# Mutating a minibinder against TcaA

The binder covers the edges of several strands, the loops around them and part of a helix on TcaA, the teicoplanin resistance associated membrane protein of Staphylococcus aureus. Much of the contact is between backbones, with the 93-residue binder pairing its own strands with the target's.

Target sequence: MFFLLRNFNSPEAQTKILVNAIENNDKQKVATLLSTKDNKVDSEEAKVYINYIKDEVGLKQFVSDLKNTVHKLNKSKTSVASYIQTRSGQNILRVSKNGTRYIFFDNMSFTAPTKQPIVKPKEKTKYEFKSGGKKKMVIAEANKVTPIGNFIPGHIEFQL

Starting binder: DDDLEADASLVWEGNEYRGRIVARDGDNELEIRFVWEIDDDGNSDLVVTDSMRPNDDDFQATLSFRWNRRGDLIVELRFKDGRVVKLVHRRSQ

Predicted complex (target, then binder):
Amino acid sequence: MFFLLRNFNSPEAQTKILVNAIENNDKQKVATLLSTKDNKVDSEEAKVYINYIKDEVGLKQFVSDLKNTVHKLNKSKTSVASYIQTRSGQNILRVSKNGTRYIFFDNMSFTAPTKQPIVKPKEKTKYEFKSGGKKKMVIAEANKVTPIGNFIPGHIEFQL
Amino acid sequence: DDDLEADASLVWEGNEYRGRIVARDGDNELEIRFVWEIDDDGNSDLVVTDSMRPNDDDFQATLSFRWNRRGDLIVELRFKDGRVVKLVHRRSQ
């Protein structure tokens, strides 16, 4: 029975699962599919991501690019990860080999790449932003490089 | 006049956006510079530098970056009282 469990995790099946979740506005499923141990995506972030894909990127283009990327990555002997990009060149999805979701290894993994803006204020500055529906705060010292936030694709916003 | 004076620029040069916003209201001044580099591999870094704080906590602003469906970069600086400095940049096709 091991082979039955492994079959539903094929690259094509995993692609279909993600695409269907986005098409159906299933924010909880998208949040689960894009979350990792180190970067949890909540349902509000997933809702923003779905809307961004549909309204700003284009669902048809995204699906085509995803299928092509999964195909190329699955054939490649040297590449272990690749990105789906917007027209402007921003990464919106990372596709990688050898993901782990259950007791069996998946062939592919999908993650939302995060952007961590860097600030260097002339004076000590408090930056406030929302992540996962929660307000967060970072204090940056004058003239010091300080990373703030972790934003999945769609919208970067902070108070200063 | 509405008290808010703003000078702003947003250009694409090489592989990066370069932007500057200076907003003034009386003795308060907020200056924001940013660089958003996007390389050929699709890696990108947003760096916000040379920010100046206003003397007055009520002169606080929210800086936002987003892309519209045409692929324009939209940058907004929205003040607590509702005033907005908005920059839109579309790279040539």

All structures and binding changes here come from computation, and none is measured in the lab. Each candidate is made from the best design so far, called the template, and compared with it. Mutations are always in the binder.

## Ala61→Leu

What happens to binding if we go with Ala61→Leu? It is predicted to weaken, so the template stays.

Both residues in this binder loop make a backbone hydrogen bond with target Leu160, but the candidate loses the contact between binder Ile32 and that same leucine. The larger side chain may disturb the fit there.

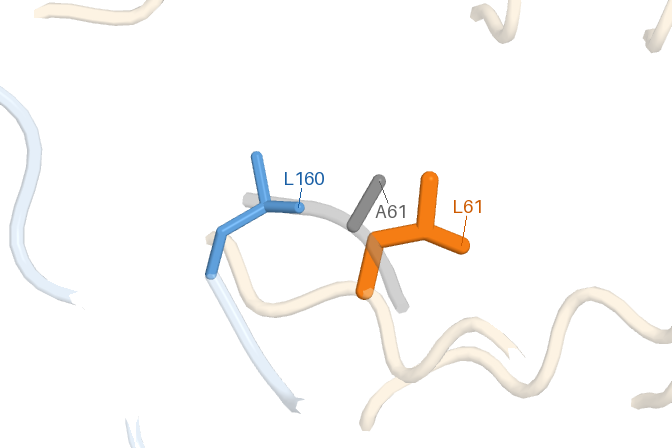
Ala61→Leu is shown beside target Leu160, with the old side chain gray, the new one orange and target residues blue. Throughout, dashed lines are the polar contacts of just the one model drawn; the discussion ignores those that don't recur across predictions.

## Ser51→Val, Arg53→Tyr, Leu63→Arg and Arg70→Leu

Suppose these four mutations were present. Would the design become a poorer binder? Yes, a far poorer one by prediction, with no reliable bound structure.

In the template, binder Leu63 pairs backbones with target Phe158 and rests against it, while binder Arg53 contacts target Glu123. The other two positions only graze the target. Putting charged arginine against an aromatic ring is a plausible culprit, but this candidate cannot isolate it.

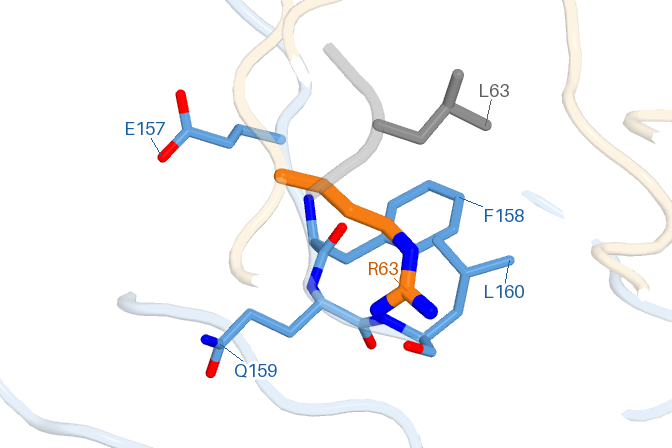
Leu63→Arg is overlaid on the earlier design's pose, near target Glu157, Phe158, Gln159 and Leu160.

## Ile38→Gly, Gln60→Arg, Leu63→Arg and Phe65→Met

Does this combination improve affinity for the target? No, predicted affinity drops sharply, and the binder's placement becomes uncertain.

Binder Ile38 and Gln60 make only glancing contact in the template. Leu63 and Phe65, however, sit on the binder's fifth strand, pairing with and covering target Phe158 and Ile156 respectively. Changing both may undermine that strand's hold, though no one mutation can be blamed.

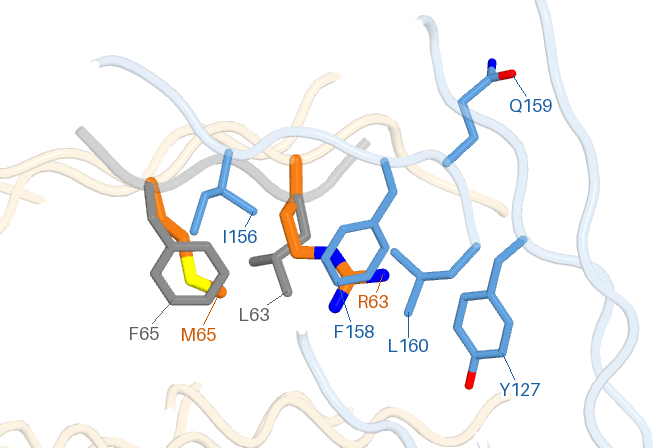
Leu63→Arg and Phe65→Met are overlaid on the earlier pose, with target Tyr127, Ile156, Phe158 and Leu160 among the residues drawn.

## Leu46→Phe, Thr49→Ala, Phe65→Met and Gly71→Asn

What do these mutations do to binding? It becomes much weaker in the model, which finds no convincing complex.

Binder Leu46, on the fourth strand, pairs with target Ile118 and lies against target Pro117 and Ile156. Binder Phe65 also meets Ile156, so two side chains at one hydrophobic patch change shape together, perhaps spoiling the fit. Binder Thr49 and Gly71 have little or no target contact to lose.

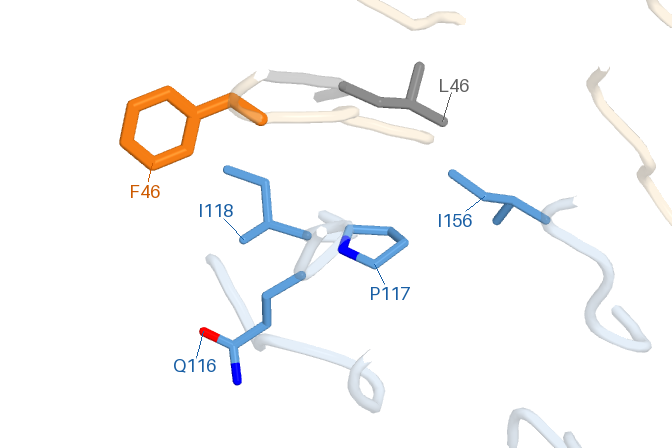
Leu46→Phe is shown near target Gln116, Pro117, Ile118 and Ile156.

## Val11→Ser

Suppose Val11→Ser were present. Would binding suffer? No, it is predicted to improve, and this candidate becomes the template.

Neither residue, on the binder's first strand, makes lasting contact with the target. Elsewhere, binder Arg69 gains a backbone-to-backbone hydrogen bond with target Glu56 and a contact with Val57 in the same helix. The effect appears indirect, and the contacts do not reveal how it arises.

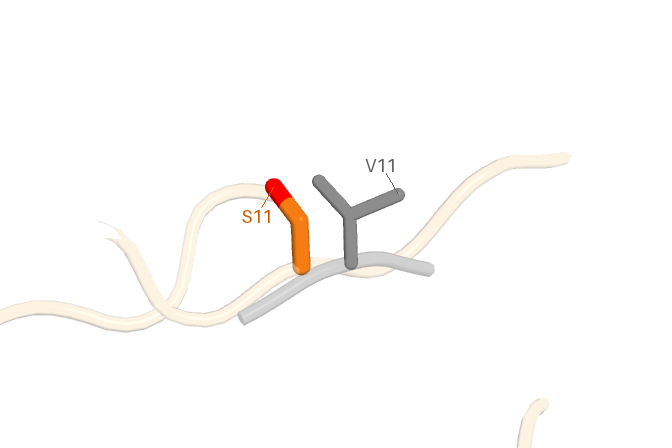
Val11→Ser is shown with no target residue close enough to draw.

## Asp50→Glu

Can Asp50→Glu raise affinity? No, computed affinity falls a long way.

In the current template, Asp50 on the binder's fourth strand pairs backbones with target Lys122, hydrogen-bonds to target Tyr127 and touches target Leu160. Glutamate keeps all of this, but binder Arg69 loses its new contacts with the helix. The extra methylene may shift the binder's seating, although the local contacts do not explain so large a drop.

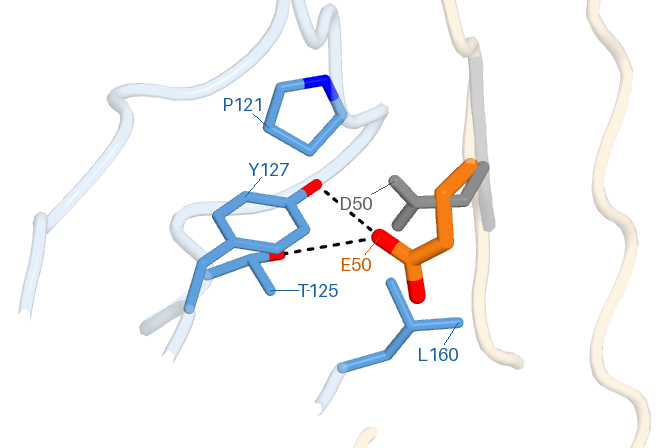
Asp50→Glu is shown among target Pro121, Thr125, Tyr127 and Leu160.

## Arg69→Lys

How does binding respond to Arg69→Lys? It is expected to get weaker.

Arginine in this binder loop makes backbone bonds with target Glu56 and Arg87, touches target Val57 and Gln61, and forms a salt bridge with target Asp65, though it sits near the like charge of Arg87. Lysine just rests against target Asp55. Binder Asp50 also switches its backbone pairing from target Lys122 to Lys120 and loses Tyr127 and Leu160. Positive charge alone seems insufficient to hold the arrangement.

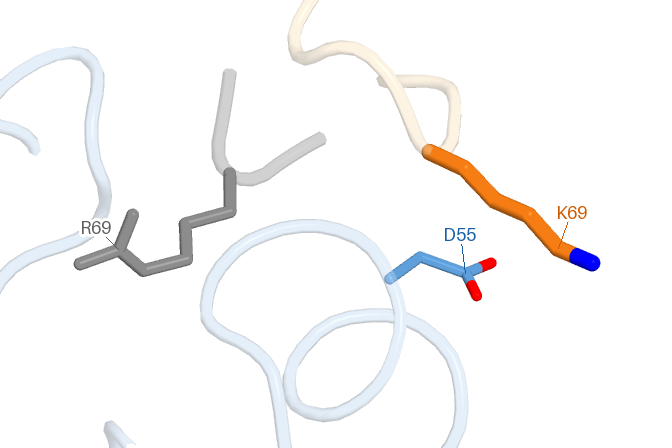
Arg69→Lys is shown near target Asp55, with the old binder overlaid on the new pose.

## Asp50→Ala

Suppose Asp50→Ala were present. Would this be a poorer binder? Yes, a much poorer one in the prediction, without a dependable pose.

Alanine could still offer its backbone to target Lys122, but its methyl group cannot hydrogen-bond to target Tyr127. Taken with the glutamate result, this suggests that both polarity and length matter here.

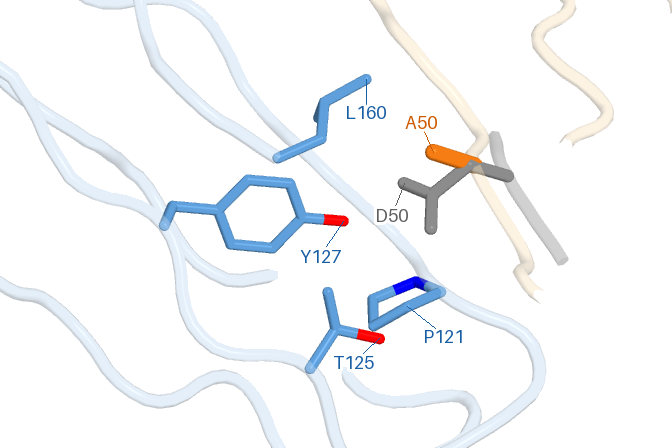
Asp50→Ala is shown among target Pro121, Thr125, Tyr127 and Leu160.

## Thr49→Glu, Asp50→Asn, Ala61→Pro and Arg69→Asn

Do these mutations together improve affinity? Yes, predicted affinity improves, and all four enter the template.

Binder Asn50 keeps aspartate's contacts, adds a hydrogen bond to target Thr125 and leans against target Pro121. Its amide is about the same size but can donate hydrogen bonds as well as accept them. Binder Pro61 retains the backbone bond with target Leu160 and now nestles against it too.

Binder Asn69 gives up the salt bridge but removes the like charge beside target Arg87. It makes backbone bonds with target Glu56, Arg87 and Ser88, and its side chain bonds to the Arg87 backbone. Binder Glu49, like the threonine before it, only brushes target Lys120. The credit belongs to the set, since none is tested alone.

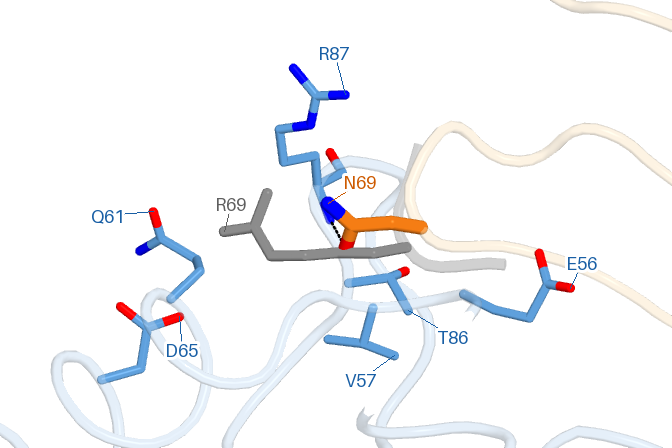
Arg69→Asn is shown with target Glu56, Val57, Gln61, Asp65, Thr86 and Arg87.

## Glu76→Thr

What happens to binding with Glu76→Thr? It improves in the model, so the mutation is carried forward.

This position on the binder's sixth strand has no persistent target contact before or after, though binder Ser44 gains one with target Lys115. Threonine suits strands and may steady the fold, but the contacts leave the cause open.

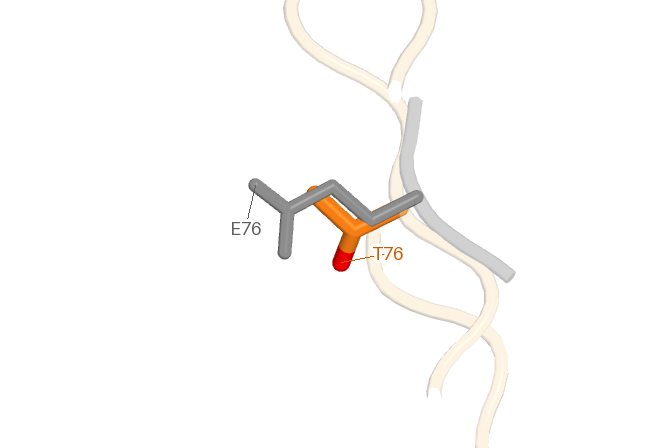
Glu76→Thr is shown with no target residue close enough to draw.

## Asn50→Trp

Suppose Asn50→Trp were present. Would binding be poorer? Yes, far poorer by prediction, and no trustworthy complex emerges.

The binder's asparagine fits among target Pro121, Thr125, Tyr127 and Leu160. A bulky indole probably cannot occupy that space or reproduce the amide's hydrogen bonds.

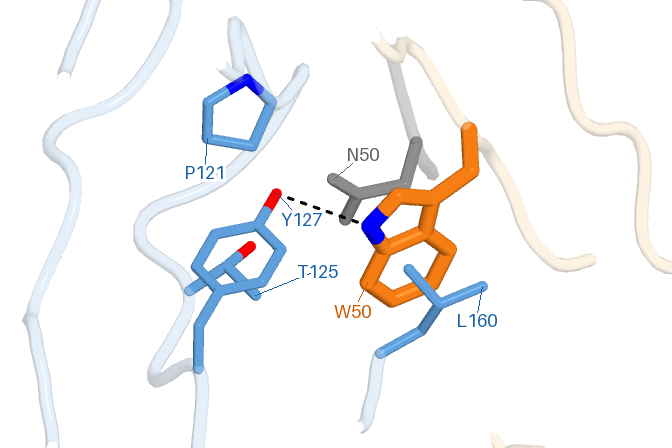
Asn50→Trp is shown among target Pro121, Thr125, Tyr127 and Leu160.

## Phe65→His

Does Phe65→His strengthen affinity? No, modelled affinity drops steeply, leaving the binding mode unresolved.

Binder Phe65 pairs with target Ile156 and covers its hydrophobic side chain. Histidine is also a ring, but a smaller and more polar one, and it likely makes a poor partner for that surface.

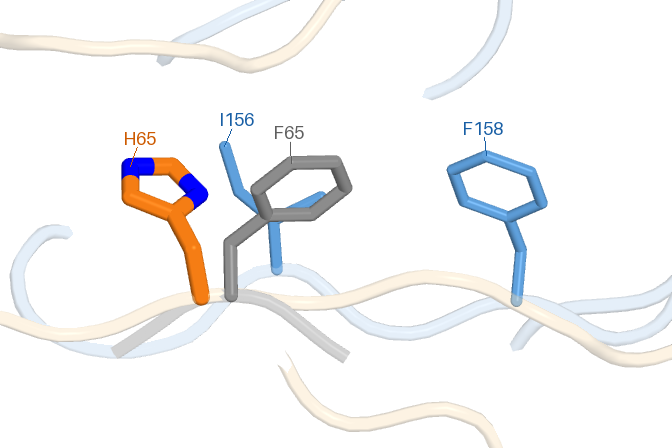
Phe65→His is overlaid on the earlier pose, beside target Ile156 and Phe158.

## Asp41→Leu

What happens if we go with Asp41→Leu? Predicted binding is roughly unchanged, and the template keeps aspartate.

This binder loop residue uses its backbone to bond with target Gln85 and Asn91. Leucine retains the Gln85 bond, while the Asn91 bond and binder Ser44's contact with target Lys115 disappear. Reliance on the backbone may explain why such a different side chain is tolerated.

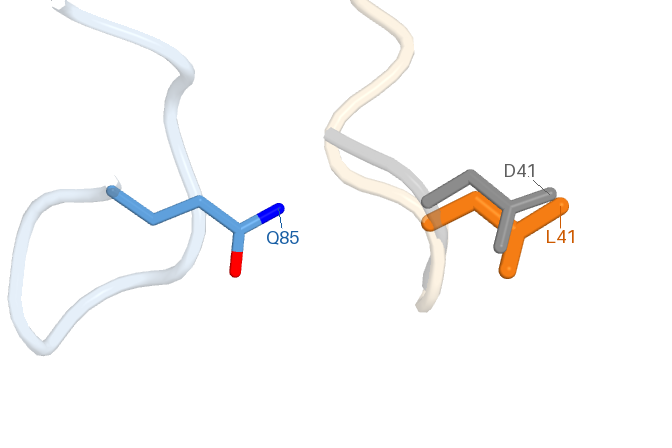
Asp41→Leu is shown beside target Gln85.

## Ile32→Tyr

Suppose Ile32→Tyr were present. Would the binder do worse? Yes, its computed binding is much weaker.

From the binder's third strand, both side chains reach target Leu160. With tyrosine, however, binder Asn50 and Pro61 no longer lie against that leucine, and Asn50 loses its bond to target Thr125. The larger ring seems to crowd out its neighbours, and a new contact between binder Leu46 and target Ile156 does not compensate.

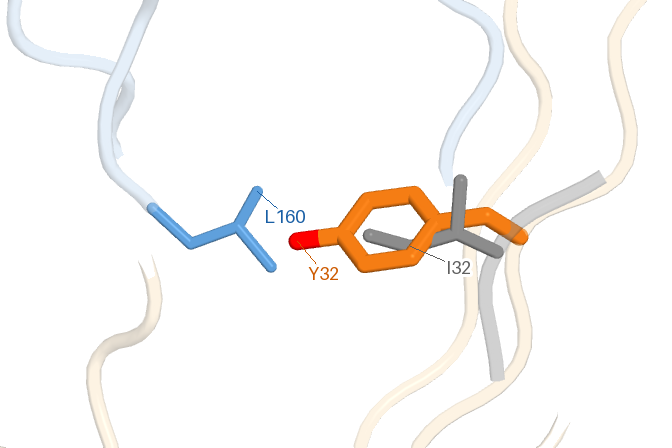
Ile32→Tyr is shown beside target Leu160.

## Arg53→Asp, Pro61→Val, Phe65→Gly and Arg91→Lys

Is affinity improved by this set? No, it is predicted to fall greatly, with no credible docked structure.

Glycine removes the binder's ring against target Ile156, and valine replaces the proline beside target Leu160. Binder Arg53 and Arg91 have little or no contact in this template. The histidine result makes the loss of Phe65 a reasonable suspect, but the effects cannot be separated.

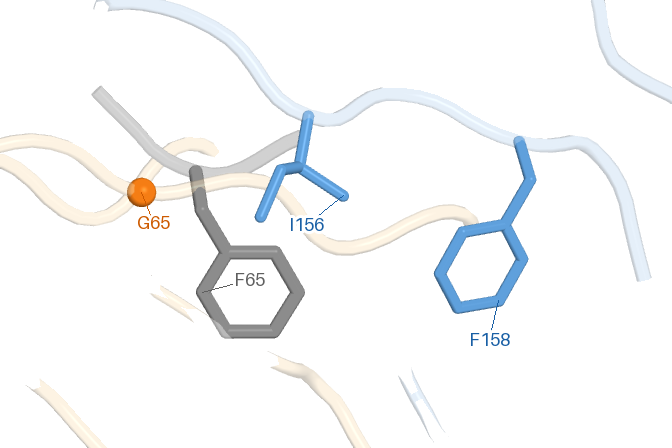
Phe65→Gly is overlaid on the earlier pose, beside target Ile156 and Phe158.

## Leu63→Asp

What does Leu63→Asp do to binding? It weakens drastically in the prediction, which cannot place the binder with confidence.

Aspartate puts a charge where the binder's leucine meets target Phe158, and it is also less suited to a strand. This single mutation supports the idea that the position needs a hydrophobic side chain, consistent with the candidates carrying arginine there.

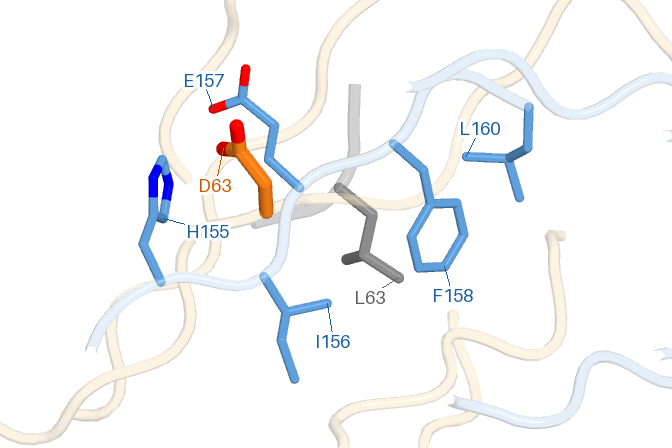
Leu63→Asp is overlaid on the earlier pose, near target Ile156, Glu157, Phe158 and Leu160.

## Arg91→Asp

Suppose Arg91→Asp were present. Would this make a poorer binder? Yes, the model expects a poorer one.

Arginine near the binder's tail only skims target Ser88, and aspartate makes no lasting contact. Binder Trp36 and Ser44 lose touch with target Lys115, and binder Trp67 loses its hydrogen bond to target Tyr52, despite gains elsewhere. The charge reversal may unsettle this end of the interface indirectly.

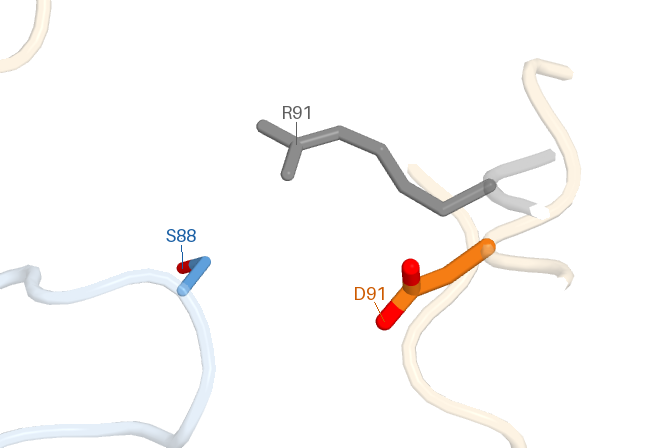
Arg91→Asp is shown near target Ser88.

## Ile38→Leu

Does Ile38→Leu improve affinity? No, predicted affinity holds about steady, so isoleucine stays.

Either side chain on the binder's third strand rests against target Gln90. Binder Gly42 gains a backbone pairing with target Asn91, while binder Ser44 loses target Lys115. The site appears to accept either of these similarly sized hydrophobic residues.

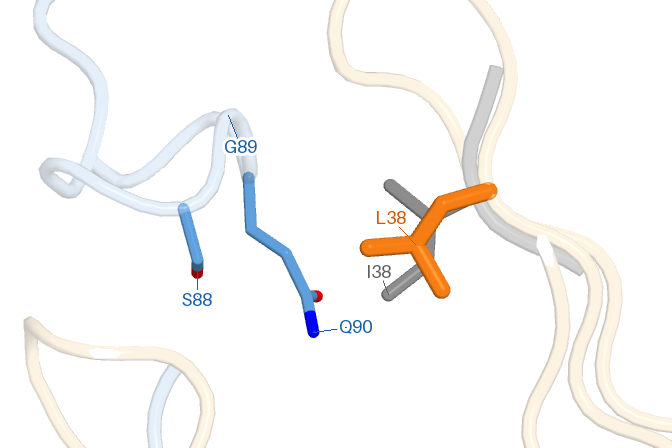
Ile38→Leu is shown near target Ser88, Gly89 and Gln90.

## The resulting design and what TcaA asks of a binder

The best design carries Val11→Ser, Thr49→Glu, Asp50→Asn, Ala61→Pro, Arg69→Asn and Glu76→Thr. It is predicted to bind far better than the start, with a confidently modelled interface.

Final binder: DDDLEADASLSWEGNEYRGRIVARDGDNELEIRFVWEIDDDGNSDLVVENSMRPNDDDFQPTLSFRWNNRGDLIVTLRFKDGRVVKLVHRRSQ

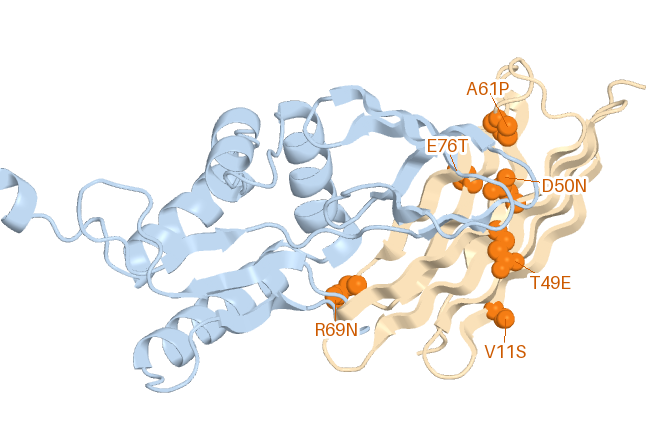
The final complex has the target in pale blue and the binder in pale orange, with side chains that differ from the start as orange spheres.

The predictions favor backbone pairing along two stretches of the target: binder Leu46, Val48 and Asn50 with target Ile118, Lys120 and Lys122, and binder Pro61, Leu63 and Phe65 with target Leu160, Phe158 and Ile156. Hydrophobic side chains accompany this pairing, with leucine favored at binder position 63 and phenylalanine at 65.

Around target Leu160, they favor compact binder residues: isoleucine at 32, proline at 61 and a short polar side chain at 50 that can bond to target Tyr127. At the other end, binder Trp67 bonds to target Tyr52, and Asn69 links the target's helix and its Arg87 loop. Binder positions 38 and 41 tolerate leucine, while 11 and 76 show that sites away from the interface can matter too.

The changes to avoid, by these predictions, are charge at binder position 63, a polar ring at 65, extra bulk at 32, leucine at 61, a longer or nonpolar side chain at 50, lysine at 69 and aspartate at 91.